The target was a TrmB N-terminal domain-containing transcription regulator from Candidatus Thermoplasmatota: MFDVRIRDGPRISPGDDLHLRVAKFLYKLGLARDRDLEDPASSAAVAVFEELLSGWRSLEELSSRVPRTTAYRLVERMRETGLVEEGKGEGRKRRYRVRGGDLDLALDFLETNVRVYLRILRMEAARLREGL

The starting nanobody, numbered sequentially along its chain, was: QVQLQESGGGLVQAGGSLRLSCAASGTIPILSLTGWYRQAPGKEREFVAAISSDGSTIYADSVKGRFTISRDNAKNTVYLQMNSLKPEDTAVYYCAVTVFLSGPGGEFDYWGQGTQVTVSS

Modelled complex:
């Protein structure tokens, strides 16, 4: 299911290190919390997303950074936004990465899906009014 | 179930043009993206272009300005106009459909058989 949250949060500044930049980005999408902004280097969400930005990763590979159940939950949440894709690696092992290995492309997909969904909501609103 | 059939591939000289077609049987899902992927020998499949049900388009950087994706809803067909072709565009081109409602966003559920595009120098 497509599911994305959009929320206001602190902008990325030129002086931010990588972990903080990732935490601020994820925060705007409801994928990171206030504590992740305070200590991004310890954030499971930041660690998982940094790995997926770098290339294909399995849950086993992510589990060296964070507990496996945490990695699974975070990957599923990130997939619901459309920013992270599942692929099949060697054999039948599932692997994940930022869509196309390109965050700008992943954001183009997200924007497109939001536009389509908003048009669907307008059509559904018309049908709702007919039933009143 | 959706079945996809690509056509329009072939051999063309560098700088030339080709138009690929992807004819779909059945209804393309409302939240779907219909798109083109390509795979050259020994390389991973890569994204080329997509068009959504609302007409929005997405392009890979490597094809921006040269390729144009479009849709004819009456014919249930998606087109890829490829201009200024280069030898590095040589690949098998696949049509694919993404179904967001049945799974996480951006996963492609249906693929065509592929059509060969060869660009000679």
């Amino acid at each position: 299911m497509f599911d994305v949250r959009i929320r206001d949060g602190p902008r990325i500044s030129p002086g931010d290190d990588l972990h903080l930049r990732v935490a601020k980005f994820l925060y705007k999408l409801g994928l990171a919390r206030d504590r992740d902004l305070e200590d991004p280097a310890s954030s499971a969400a930041v660690a998982v997303f940094e790995e997926l930005l770098s290339g294909w990763r399995s849950l086993e590979e992510l589990s060296s950074r964070v507990p496996r159940t945490t990695a699974y939950r975070l990957v599923e949440r990130m997939r619901e936004t459309g920013l992270v894709e599942e692929g099949k690696g060697e054999g039948r092992k599932r692997r994940y990465r930022v869509r196309g290995g390109d965050l700008d492309l992943a954001l183009d997909f997200l924007e497109t899906n939001v536009r389509v969904y908003l048009r669907i909501l307008r059509m559904e609103a018309a049908r709702l009014r007919e039933g009143l | 179930q959706v079945q996809l059939q690509e056509s329009g591939g072939g051999l063309v000289q560098a700088g030339g043009s080709l138009r690929l077609s992807c004819a779909a049987s059945g209804t393309i899902p409302i939240l779907s993206l219909t798109g083109w992927y390509r795979q050259a020998p020994g390389k991973e499949r890569e994204f080329v272009a997509a068009i959504s049900s609302d007409g929005s388009t997405i392009y890979a950087d490597s094809v921006k300005g040269r390729f144009t994706i479009s849709r004819d809803n009456a014919k249930n067909t998606v087109y890829l106009q490829m201009n200024s072709l280069k030898p590095e565009d040589t690949a098998v081109y696949y049509c694919a459909v993404t179904v967001f409602l049945s799974g996480p966003g951006g996963e492609f559920d249906y693929w065509g058989q592929g059509t060969q595009v060869t660009v000679s120098s």

Every structure and binding outcome here came from prediction, and none was measured.

The variant with L31→T and L33→Y in CDR1, S53→Y in CDR2 and L101→I in CDR3 showed greatly improved predicted binding. L33 had only packed against target F109, whereas Y33 also reached T112 and hydrogen-bonded to N113, including its backbone. Position 31 traded target I120 for Y117, and position 101, previously without a steady partner, settled against F2 and E80. Y53 merely grazed R119. The pose shifted and no mutation could be credited alone, but all four entered the working design.

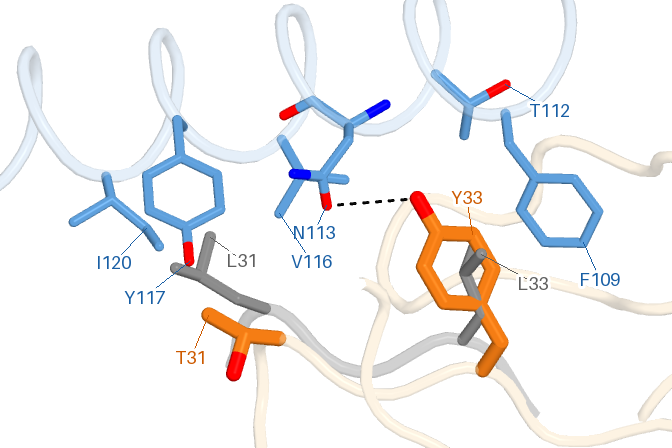
L33→Y and L31→T near target F109, T112, N113, Y117 and I120, with old side chains gray, new ones orange and target residues blue. These views use one predicted model apiece and draw its polar contacts as dashes; the description keeps to bonds found in a majority of the models.

With F100→P in place in CDR3, predicted binding fell sharply. F100 had nestled among target F2, G82, R99, F109, L110 and N113, with a backbone hydrogen bond to R99. P100 lay against D108 and E111 in a different pose. Proline lacks both the aromatic ring and a backbone NH, and either loss could have mattered. We kept F100.

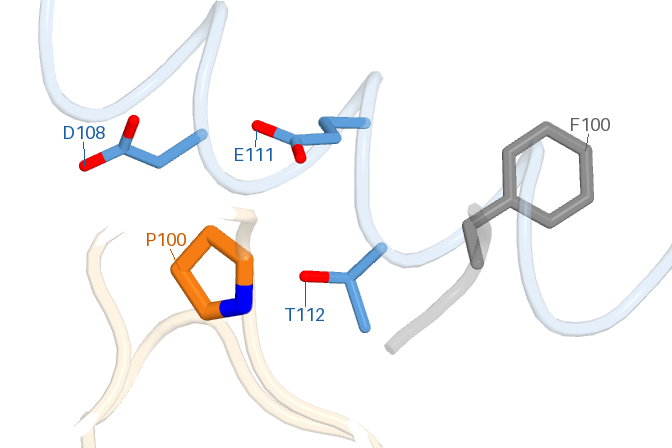
F100→P near target D108, E111 and T112, with the old binder laid onto the new pose.

The variant combining I30→M, D54→N, G103→Q and P104→S behaved as a severely compromised binder in the prediction, with no reliable placement on the target. I30 had packed on target I120, and D54 in CDR2 had formed a salt bridge with R115, which neutral asparagine cannot do. The two CDR3 residues had made only glancing contact, though they may have shaped the loop. All four mutations were dropped.

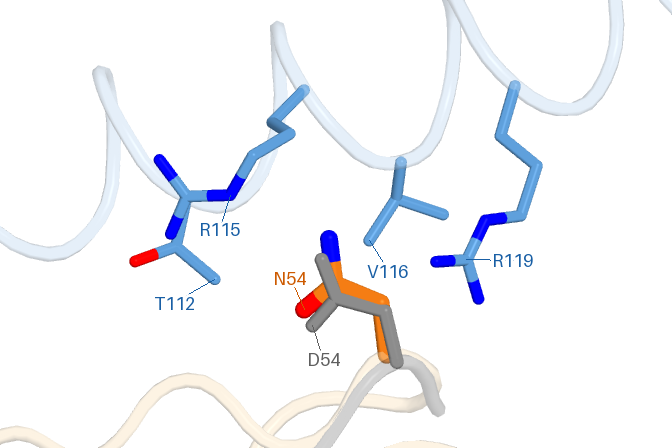
D54→N near target T112, R115, V116 and R119, with the variant laid onto the earlier design's pose.

What happened with G105→R in CDR3 was that predicted binding went up. Glycine had only brushed target E86. R105 made a backbone hydrogen bond to E86 and bonded to the backbone of R92, while binder I101 picked up target M1. These gains apparently outweighed the like charge of nearby target R94, and R105 joined the working design.

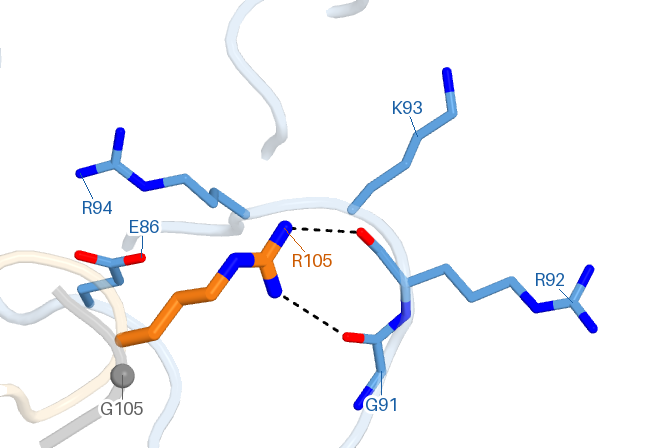
G105→R beside target E86, R92 and R94.

As a result of S52→A in CDR2 and V99→P in CDR3, predicted affinity was gained. Like serine, A52 just skimmed target T112 and V116. Binder P99 lightly touched target R99, where valine had had no steady contact. Next door, F100 recovered its backbone bond to target R99, while I101 let go of M1. Proline may have steadied the loop, although this step could not separate the two mutations. We carried both forward.

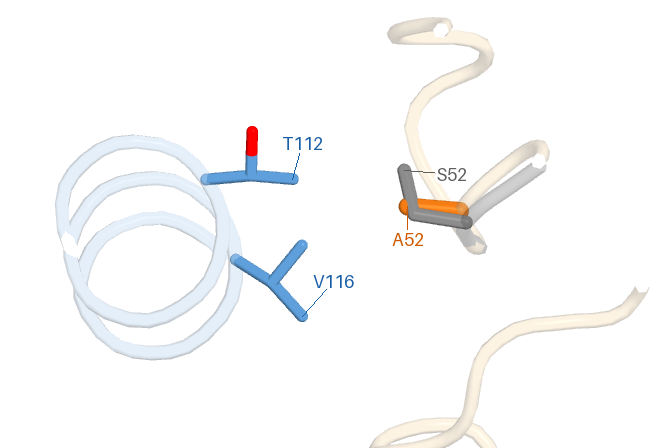
S52→A beside target T112 and V116.

Introducing Y33→R and D54→N lowered predicted binding drastically, leaving no trustworthy pose. Y33 had packed on target F109 and T112 and hydrogen-bonded to N113 and the F109 backbone. D54 had rested on V116 and R119. Adding a positive charge and removing a negative one plausibly suited this arginine-bearing surface poorly, and the working design stood.

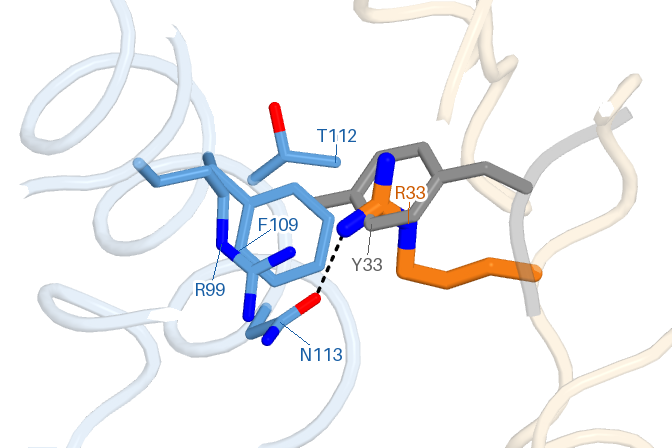
Y33→R near target R99, F109, T112 and N113.

The D54→Y, E107→Y variant showed greatly reduced predicted binding. Y54 still packed on target V116 and R119, but the pose moved and binder S56 lost its hydrogen bond to R115. In CDR3, Y107 gave up a faint contact with target M1, which I101 now reached. Removing two acids near a basic surface may have been the cost, and we kept neither mutation.

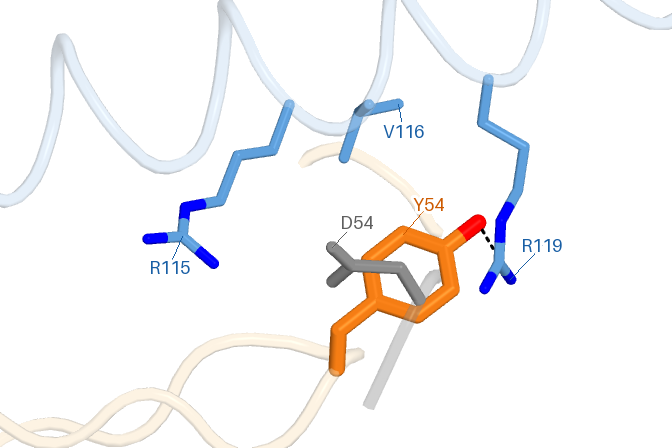
D54→Y near target R115, V116 and R119.

With I101→L in place, predicted binding stayed about level. Isoleucine had packed on target F2 and R79, and leucine lay on M1, F2 and E80, while binder D54 slipped off R119. Either branched hydrophobic side chain seemed able to cover F2, so I101 remained.

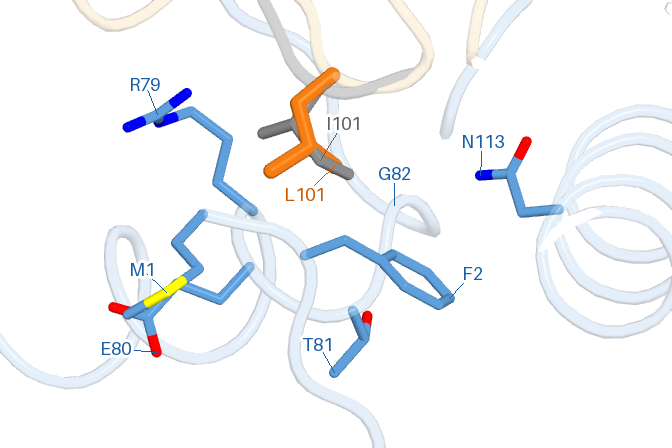
I101→L among target M1, F2, R79 and E80.

The variant carrying T31→L, Y33→L, I101→L and G106→S behaved as a much weaker binder in the model. L31 added target I120 to its Y117 contact, but L33 retained only F109 and lost tyrosine's hydrogen bonds. L101 barely reached M1 and R79, and position 106 still had no steady partner. As the pose shifted, binder F100 lost target R99 and Y117, and S102 lost its backbone bond to R79. Since I101→L alone had been tolerated, suspicion fell on the others, particularly Y33→L. We discarded the set.

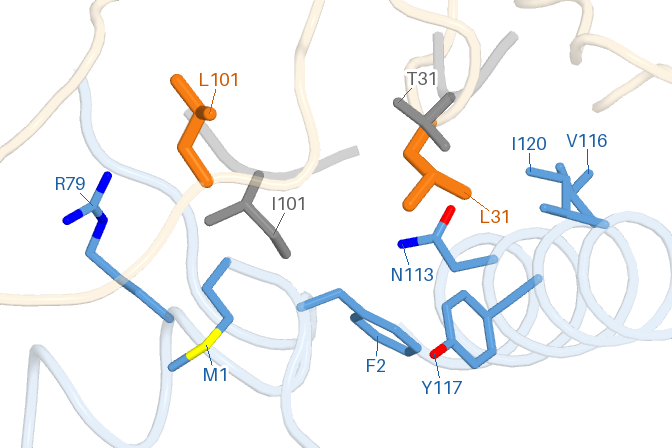
I101→L and T31→L with target M1, F2, R79, Y117 and I120.

What happened with I58→N and I101→A was that predicted binding went down steeply, and no dependable complex emerged. I58 in CDR2 had covered target D108 and F109, and I101 had covered F2 and R79. A polar amide and a small methyl group probably left the two phenylalanines poorly buried. Both isoleucines stayed.

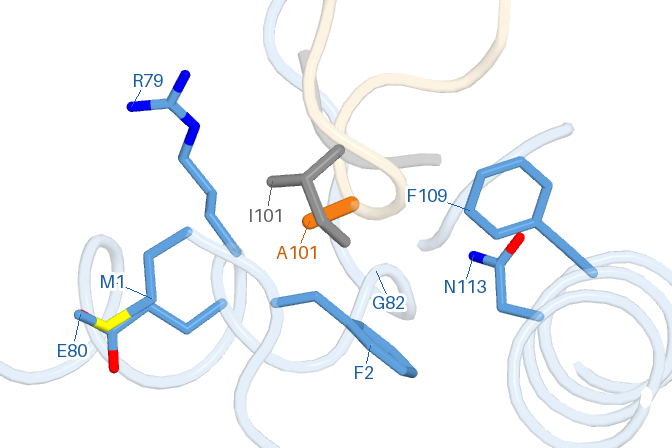
I101→A near target M1, F2, R79 and E80.

As a result of D54→Q and G103→H, predicted affinity was lost, though less severely. Q54 only grazed target R119, where aspartate had packed on both V116 and R119, and binder S56 again lost its bond to R115. H103 kept glycine's faint contact with E86 but not with R79. The loosened CDR2 was a plausible cause, and the working design was unchanged.

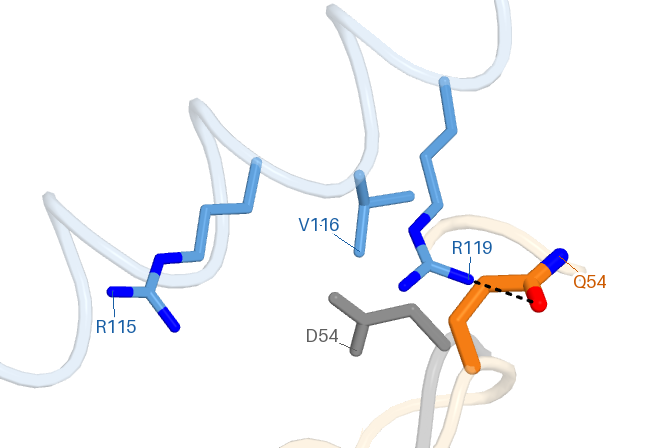
D54→Q near target R115, V116 and R119.

Introducing Y53→V, F100→W, P104→D and E107→L lowered predicted binding sharply, and the nanobody could not be placed with confidence. Of the original residues, only F100 had been firmly engaged, against target N113, V116 and Y117 and bonded to R99. Tryptophan may have been too bulky there, but the other mutations could also have contributed. None was retained.

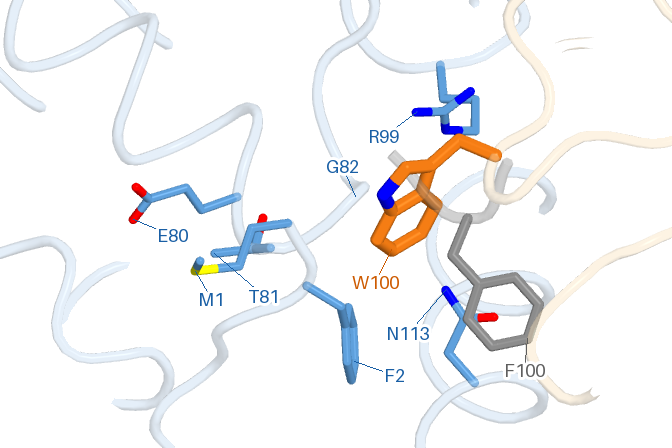
F100→W near target F2, G82, R99 and N113.

The S56→L, F100→Y, S102→Y, G103→I variant showed much poorer predicted binding. L56 packed on target T112 and R115 but gave up serine's hydrogen bond to R115. Y100 kept phenylalanine's contacts and added a backbone bond to N113, Y102 preserved the backbone bond to R79, and I103 made only light contact. The contacts did not readily explain so large a drop. We left these mutations behind.

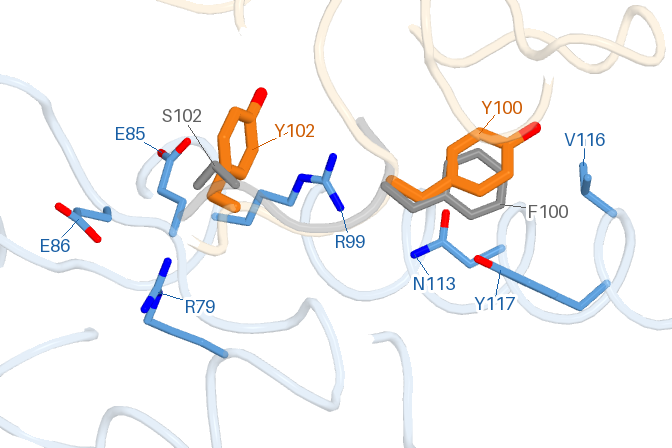
F100→Y and S102→Y with target R79, R99, N113, V116 and Y117.

With Y33→L, A52→L, F100→T and I101→Y in place, predicted binding fell steeply. L52 packed on target T112, T100 hydrogen-bonded to N113, Y101 reached M1, F2 and R99, and binder R105 formed a salt bridge with E86. Yet position 33 lost its hydrogen bonds, position 100 lost its aromatic packing, and binder I30, D54 and S102 each lost a contact. The new interactions apparently could not compensate, so the working design held.

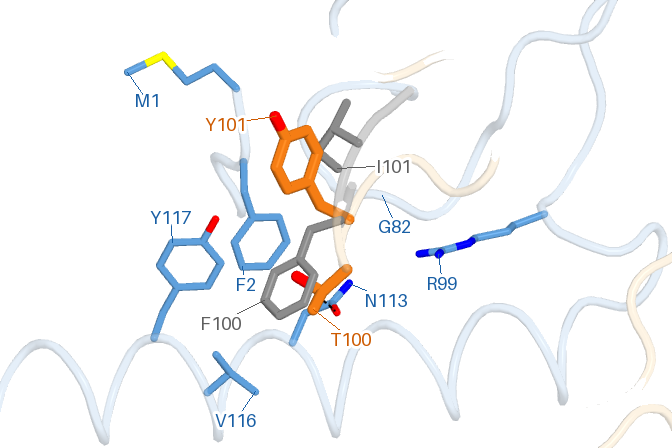
I101→Y and F100→T with target M1, F2, R99, N113, V116 and Y117.

The variant with I30→F, Y33→F, Y53→K and S102→I behaved as a far poorer binder in the prediction. F30 added target V116 to I120, K53 lost tyrosine's light contacts, and I102 swapped a backbone bond with R79 for one with M1. F33 still packed on F109 and T112 but made no hydrogen bonds. That suggested a role for the tyrosine hydroxyl, without isolating it, and these mutations were also dropped.

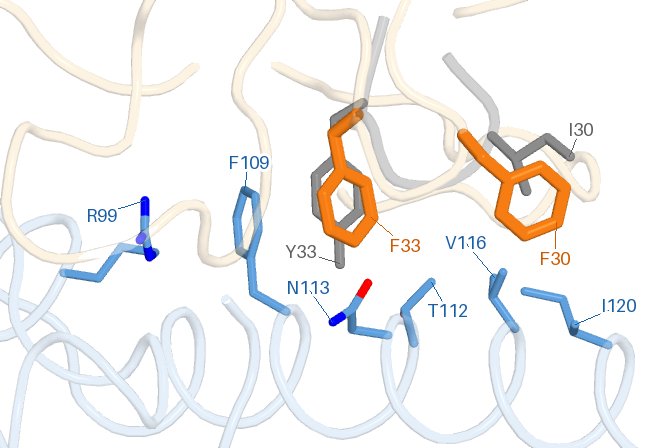
Y33→F and I30→F with target F109, T112, N113, V116 and I120.

The best design overall carried L31→T, L33→Y, S52→A, S53→Y, V99→P, L101→I and G105→R. It had a confidently modelled interface and far better predicted binding than the start: QVQLQESGGGLVQAGGSLRLSCAASGTIPITSYTGWYRQAPGKEREFVAAIAYDGSTIYADSVKGRFTISRDNAKNTVYLQMNSLKPEDTAVYYCAVTPFISGPRGEFDYWGQGTQVTVSS

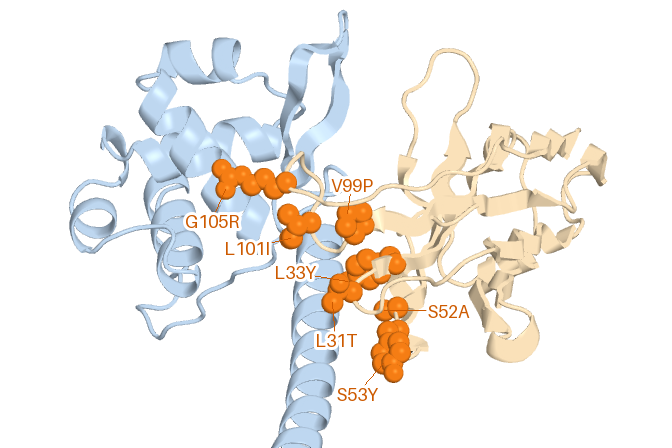
The final complex, with the target pale blue, the binder pale orange and the side chains that differ from the start as orange spheres.

So what did this target want? The predictions favored hydrophobic cover along its helix from L105 to I120, supplied by binder F47, I58, Y33, F100 and I30, with T31 against target Y117. They favored tyrosine at 33, whose ring packed on target F109 while its hydroxyl could hydrogen-bond, and small polar D54 and S56 beside target R115 and R119. In CDR3 they favored phenylalanine at 100, isoleucine or leucine at 101 against target F2, arginine at 105, and a loop shaped to make backbone bonds to target R79 and R99.

The clearest thing to avoid was proline at 100, even though proline at 99 belonged to an improving pair. Every variant that replaced Y33, D54 or F100 was predicted to bind worse, as was the one that shrank I101 and made I58 polar. Most of those mutations came in groups, so the individual warnings remained tentative, but extra contacts elsewhere never made up the difference.